# Nanobody substitutions at the surface of a Flavobacteriaceae DUF1801 protein

Target, a DUF1801 domain-containing protein (possibly a single domain of it): MVNHQSKIYEQLLKISDEQKQQDCFTLLDLMAEITGEEPKLWHGQMIGFGSYSYKYNSGREGEWFLTGFCPRKNNLVIYIVAGFKAYDEILADFGVYKTGSSCLYINALKDIKMDKLKLLIEKSVQHMRTKYNIKV

Starting nanobody (VHH): QVQLVQSGGGLVQAGGSLRLSCAASVRLDDLFFVGWYRQAPGKQRELVADISFDGYKLYADSGKGRFTISRDNAKNTVYLQMNRLKPEDTAVYYCHAGLGGFLGEEAWGQGTQVTVSS

Structure prediction before any mutation:
């Protein structure tokens, strides 16, 4: 059995940028608080919390996390799995960020509103739990 | 609506190579995964390989070590390089994409024939 917390701490402690390292530990604590889940290492680099099961008509199936983050060389990725189309009000005065389909890209937590980030993660996790009938 | 346009394929001798291409009508970052299934006559459709939005690659055992999946985000295109082809690789190959957990939708290309002669 892989000890996910130990591996995650090892990977985060290797981050040379002290602000990014601190931001990652802040996200670790925040997402654990929001989800009530322990972090797990996904695909060797993404730190994810909780899980849901998916199955497409093709038979393609698996598990994915409810939320998570990944430190990258030039930014920090926060995974808002439910996407962004329902959250325009939260994002209106959010700070400096970019979005993809389910990814929120930031340079540092100081560049965004932490209360709004918490709300965004909470709503995304709640939506996914409801959609996939996940009991806490 | 996501469209997947396939190219490549054809007839090749055993031991040869082919590269399949699949161009998406949206950015690849908007897809949860994209890749290929194949279906030989009288067989069930089976996964060959796919690549997720974060770059993680999944390979079926049948092509592992011979097939390589890759993507070019600038062209919204995913490639399957198939080397050392065998007659049992003969099938119709279908590009396939998942649209993400929120929607749970998927898209299919129209298929391309790959025929490997001995």

Residues were numbered sequentially along each chain, without an antibody numbering scheme. All structures and binding effects were computed, and none was measured experimentally.

The target site included strand residues M46, Y54, Y56, R60, W64 and Y79, loop residues H43, N57, S58 and G100–S102, and helical residues M128, K131 and Y132. In the starting model, binder F32, F33 and F53 lay against the target's aromatic residues. Binder D50 formed a salt bridge with target R60, while binder D54 and E106 hydrogen-bonded to target H43 and N57/S58, respectively. This design was the first lead, and each variant was built on and compared with the current lead.

## 1. D50K/D54F/Y56I

Predicted binding was greatly reduced by D50K/D54F/Y56I in CDR2, and no reliable pose emerged. Lysine put a positive charge where the binder had paired with target R60. The other substitutions removed the aspartate and tyrosine that had engaged target H43. Any of these could have contributed.

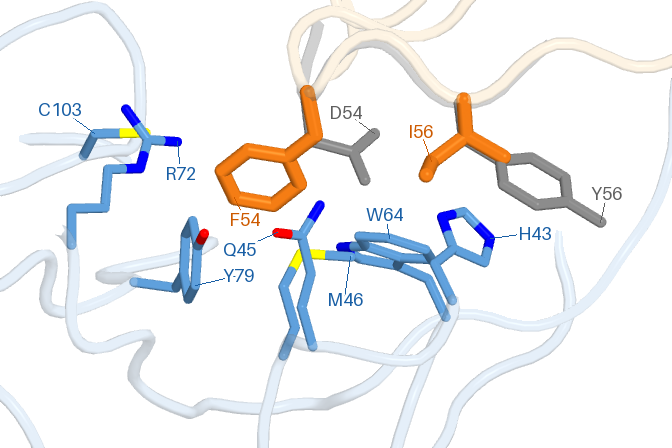
Binder D54F and Y56I, overlaid on the earlier pose near target H43, M46 and W64, with old side chains gray, new ones orange and target residues blue. Throughout, dashed lines are the polar contacts of just the one model drawn; the text goes by what most predictions agree on, which may be fewer bonds.

## 2. D50E

D50E underperformed in silico and could not be placed confidently on the target. Because glutamate kept the negative charge, the salt bridge to target R60 probably also depended on aspartate's shorter reach.

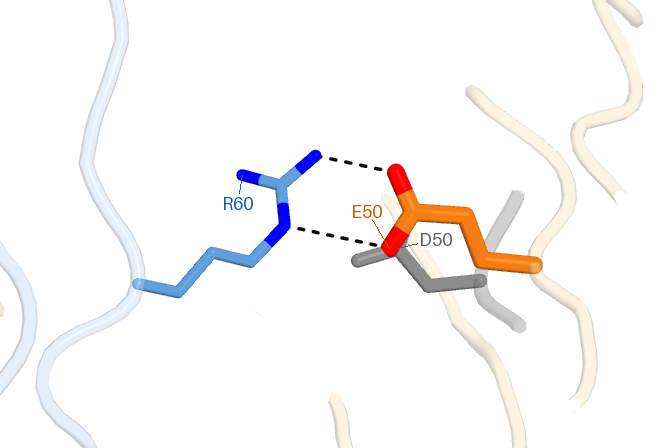
Binder D50E beside target R60.

## 3. F53L/G100E/E106Q

F53L/G100E/E106Q was predicted to destabilize the complex, leaving the pose uncertain. Binder F53 had rested on target W64 and Y79, E106 had hydrogen-bonded to target N57 and S58, and binder G100 had only grazed target Y56. Losing the ring or the carboxylate was a plausible cause, though neither was isolated.

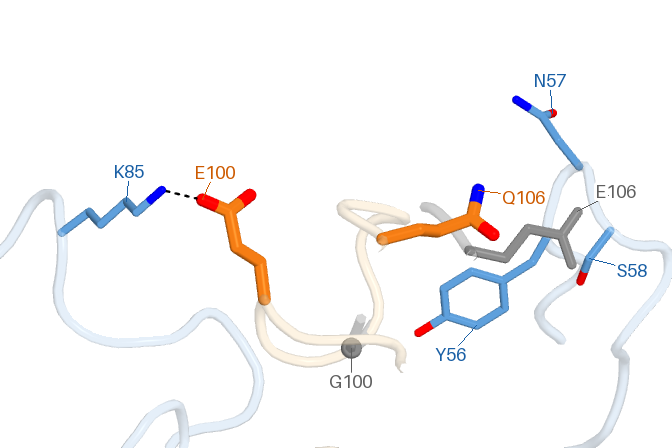
Binder E106Q and G100E near target Y56, N57, S58 and K85.

## 4. G101L

G101L in CDR3 improved predicted binding and became the current lead. Glycine had only brushed target M128, whereas leucine packed against target W64. Covering this aromatic surface apparently outweighed the loss of packing by binder Y37 on target S58 and binder F102 on target K85.

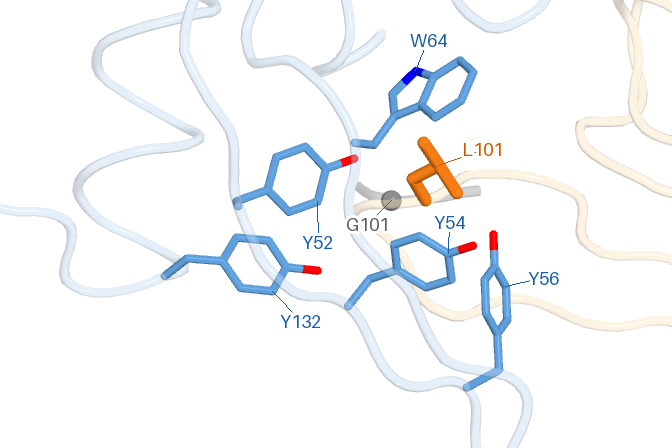
Binder G101L among target Y52, Y54, Y56, W64 and Y132.

## 5. D29E/F53Y/G98R

With D29E/F53Y/G98R, predicted binding was reduced. Binder residue 53 moved from target M46, W64 and Y79 to C103 and Y105, hydrogen-bonding to the latter. Binder R98 packed on target Y56, E29 contributed little contact, and E106 lost its hold on target Y56 and N57. The new contacts, including framework hydrogen bonds, seemingly did not compensate.

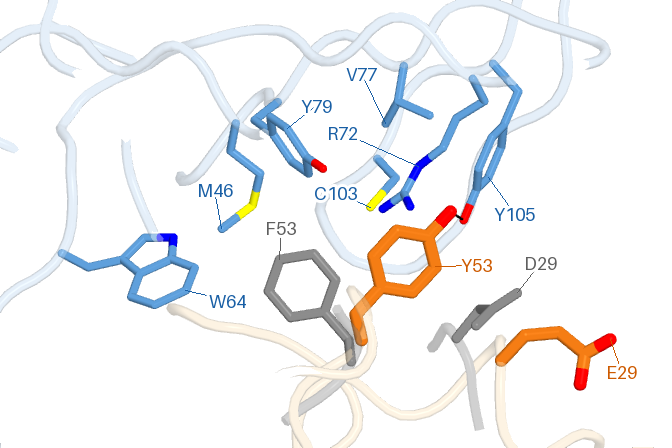
Binder F53Y and D29E with target M46, W64, Y79, C103 and Y105.

## 6. F53N/L103F/E106P

F53N/L103F/E106P underperformed severely in silico, with no dependable pose. Asparagine removed the ring that had covered target M46, W64 and Y79, and proline could not reproduce the side-chain hydrogen bonds of binder E106. Binder L103 had made no stable contact, so the other positions were likelier causes.

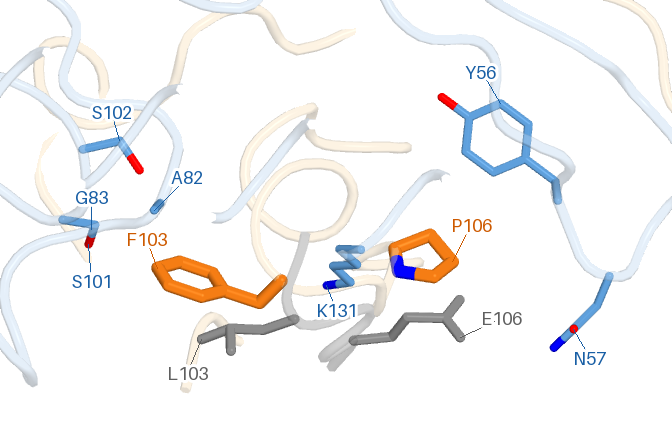
Binder L103F and E106P with target Y56, N57, S101, S102 and K131.

## 7. D54N/L58Y/G104D

D54N/L58Y/G104D was predicted to destabilize the complex strongly. Binder N54 stayed against target M46 but lost the hydrogen bond to H43, and binder F53 slipped off M46. Binder Y58 found no lasting partner, while D104 brought a charge near target Y56 and K131 with only marginal contact.

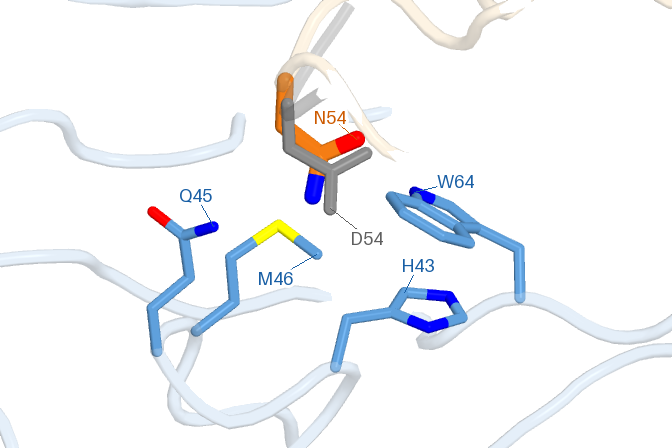
Binder D54N near target H43, Q45, M46 and W64.

## 8. D54M/Y56A/G100E

Predicted binding fell sharply with D54M/Y56A/G100E. Binder M54 packed on target Q45 and M46 without bonding to H43, alanine lost the tyrosine's packing on H43, and binder E100 made only glancing contacts. Releasing the histidine from both CDR2 partners probably contributed.

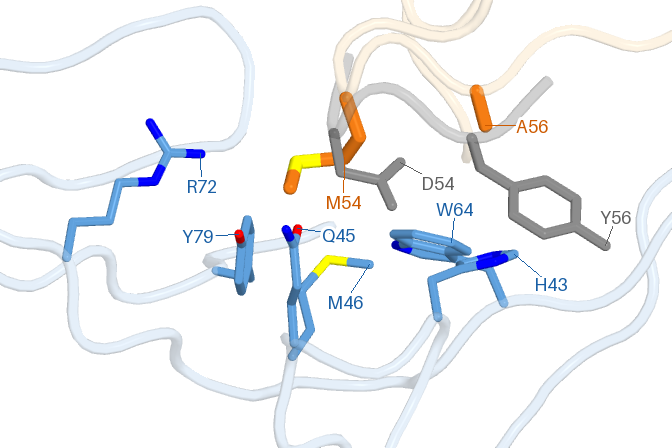
Binder D54M and Y56A around target H43, Q45 and M46.

## 9. D54N

D54N alone reduced predicted binding. Asparagine packed on target H43 and M46, but the hydrogen bond to H43 was lost. Since the two side chains are similar in size, the carboxylate was probably the better partner for this histidine.

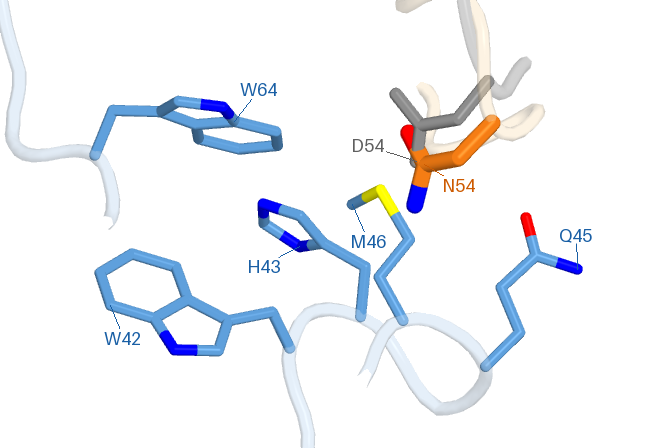
Binder D54N beside target H43 and M46.

## 10. G100M

G100M left predicted binding essentially unchanged and was not retained. Methionine reached target S102, and the binder L99 backbone gained a hydrogen bond to target Y56. The position accommodated a longer side chain without a clear benefit.

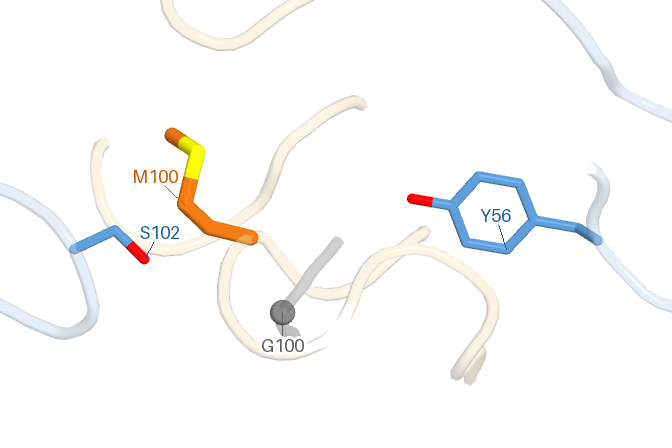
Binder G100M with target Y56 and S102.

## 11. D30Q/F33Y/G100Y

D30Q/F33Y/G100Y underperformed the current lead in silico. Binder Q30 packed on target S101, and Y100 on target V81 and S102. Binder Y33 kept its packing and hydrogen-bonded to target S58, as did framework Y37. Binder E106 lost a hydrogen bond to that serine, suggesting that the polar contacts were partly exchanged rather than added.

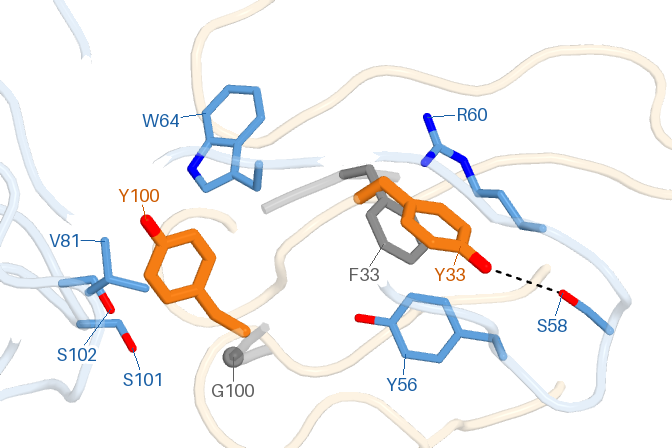
Binder F33Y and G100Y with target Y56, S58, R60, V81 and S102.

## 12. D29E/L101D/F102Y

Predicted binding was about the same with D29E/L101D/F102Y, which was not adopted. Binder E29 remained out of contact, D101 lost the packing on target W64, and Y102 kept target M128 but left A82 and K131. The contacts did not explain why these losses were tolerated.

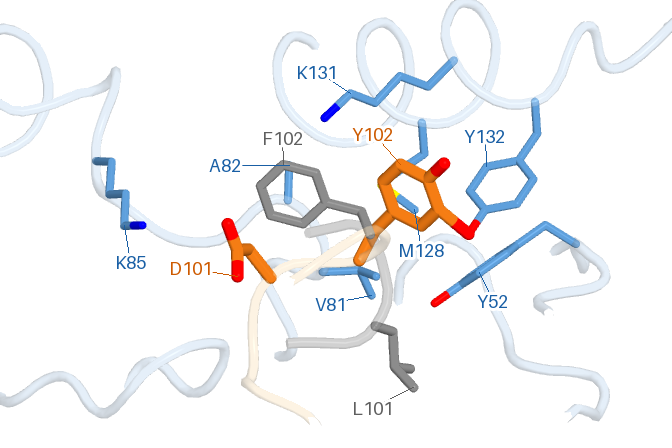
Binder F102Y and L101D near target V81, A82, M128 and K131.

## 13. F33Y/H96Q/E105W

F33Y/H96Q/E105W was predicted to destabilize the complex. Binder Y33 still lay on target Y56 and R60, but Q96 largely withdrew from target S58. Binder W105, like the glutamate before it, only skimmed target Y56, so its large hydrophobic ring may have stayed exposed.

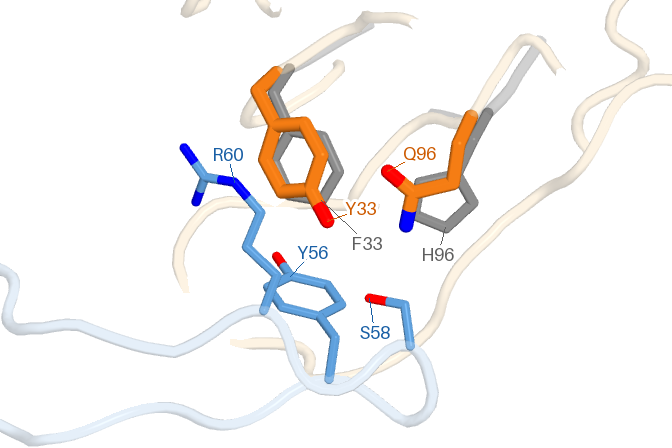
Binder F33Y and H96Q with target Y56, S58 and R60.

## 14. L99N/L103G/G104P

L99N/L103G/G104P outperformed the current lead in silico and replaced it. Binder N99 made no persistent contact, and G103 and P104 only grazed target Y56, so direct contacts did not explain the gain. Removing poorly buried leucines or reshaping CDR3 may have helped.

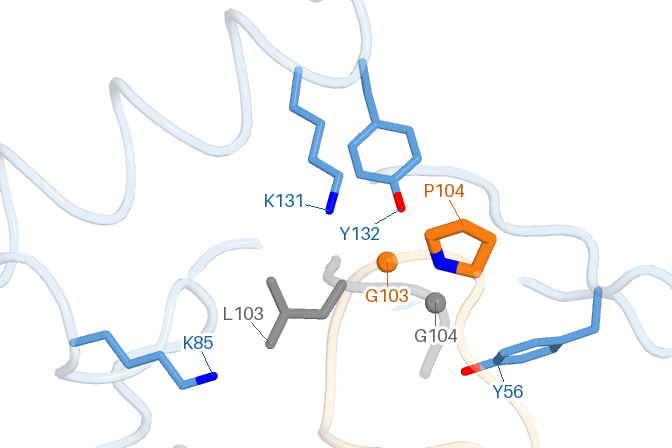
Binder L103G and G104P near target Y56, K85, K131 and Y132.

## 15. F32L

F32L in CDR1 greatly reduced predicted binding. Leucine kept contact with target Y54 and W64 but lost target Y56, and binder H96 left target S58. New contacts from binder L101 and F102 did not compensate. Phenylalanine's broad ring was probably needed to span this aromatic cluster.

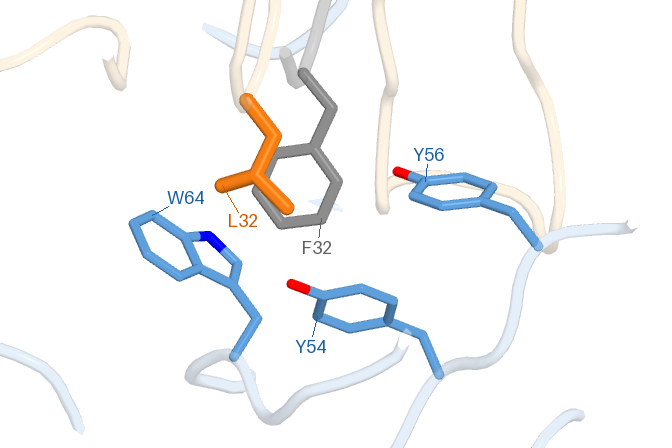
Binder F32L against target Y54, Y56 and W64.

## 16. D30N/G100M/P104L

D30N/G100M/P104L was predicted to stabilize the complex and became the current lead. Binder N30 added a backbone hydrogen bond to target S101, M100 packed on target S101 and S102, and L104 packed on target Y56 and Y132. Binder L101 also gained target Y52 and Y54, and the N99 backbone bonded to target Y56, although binder H96 left target S58. Fuller coverage of the tyrosines was a plausible reason, but no substitution could be credited individually, and G100M alone had been neutral in an earlier lead.

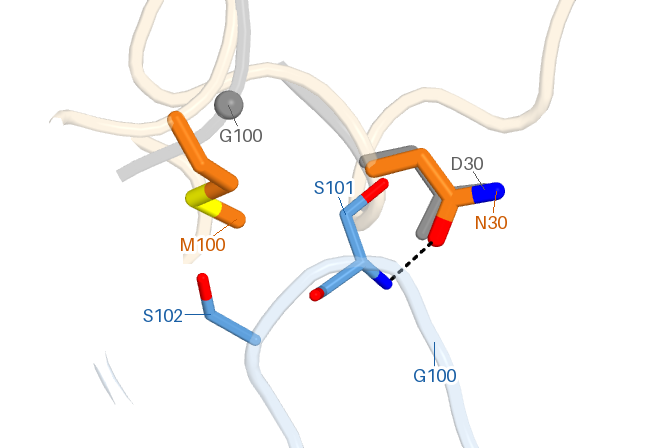
Binder D30N and G100M beside target G100, S101 and S102.

## 17. N30D/L101M/L104R

Predicted binding was reduced by N30D/L101M/L104R. Binder D30 lost the bond from its own backbone to target S101. Binder M101 shifted from target Y52, Y54, Y56 and W64 to V81, and R104 only brushed target K55 and Y56. Uncovering the aromatic surface and placing arginine near a lysine may both have been unfavorable.

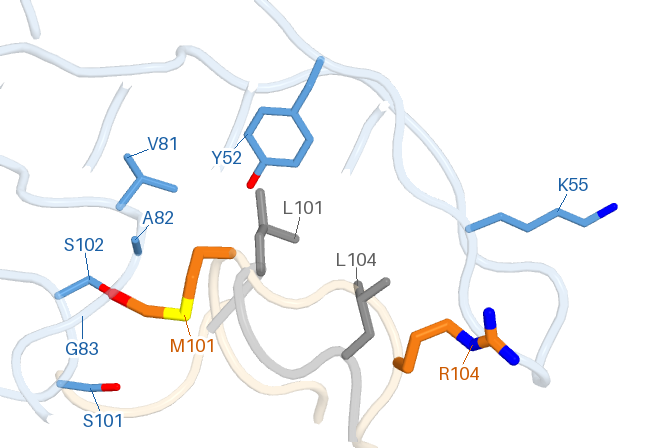
Binder L101M and L104R near target Y52, K55 and V81.

## 18. F33W/Y56R/L104A

F33W/Y56R/L104A underperformed by a wide margin in silico and gave no trustworthy pose. Tryptophan may have crowded target Y56 and R60, arginine replaced the ring that had rested on target H43, and alanine was probably too short to cover target Y56 and Y132. Their effects were not separated.

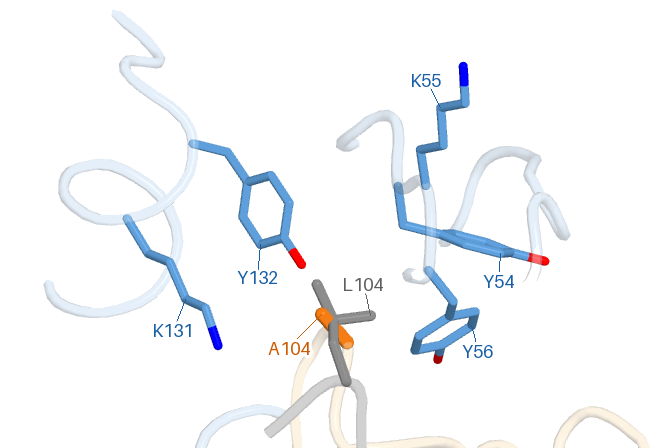
Binder L104A near target Y54, Y56, K131 and Y132.

## Final design and target preferences

Variant 16 was the best overall, carrying D30N/L99N/G100M/G101L/L103G/G104L relative to the start. Its predicted binding was greatly improved over the starting design, and its interface was modelled with moderate confidence.

Final nanobody: QVQLVQSGGGLVQAGGSLRLSCAASVRLDNLFFVGWYRQAPGKQRELVADISFDGYKLYADSGKGRFTISRDNAKNTVYLQMNRLKPEDTAVYYCHAGNMLFGLEEAWGQGTQVTVSS

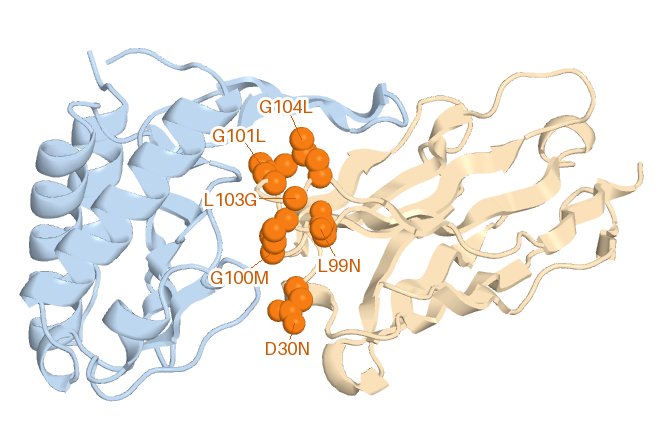
The final complex, with the target pale blue, the binder pale orange and side chains that differ from the start as orange spheres.

The predictions favored hydrophobic coverage of the target's aromatic surface, especially Y54, Y56, W64 and Y132. Binder position 32 preferred phenylalanine to leucine. Leucine outperformed glycine at 101, although aspartate was tolerated there in one combination. Binder F33, F53 and L104 extended this coverage, with support only from combined substitutions.

Around this surface, the predictions favored aspartate at binder position 50 for target R60 and at 54 for target H43, since even conservative replacements underperformed. Binder Y56 against target H43, E106 against target N57/S58, and N30 and M100 against target S101 also belonged to the best design, though their individual benefits were not established.

The changes to avoid, by these predictions, were shrinking the ring at binder position 32 and lengthening the acid at 50 or neutralizing the one at 54. Combinations that replaced binder F33, F53, Y56 or E106, or put a charge at 104, also consistently underperformed.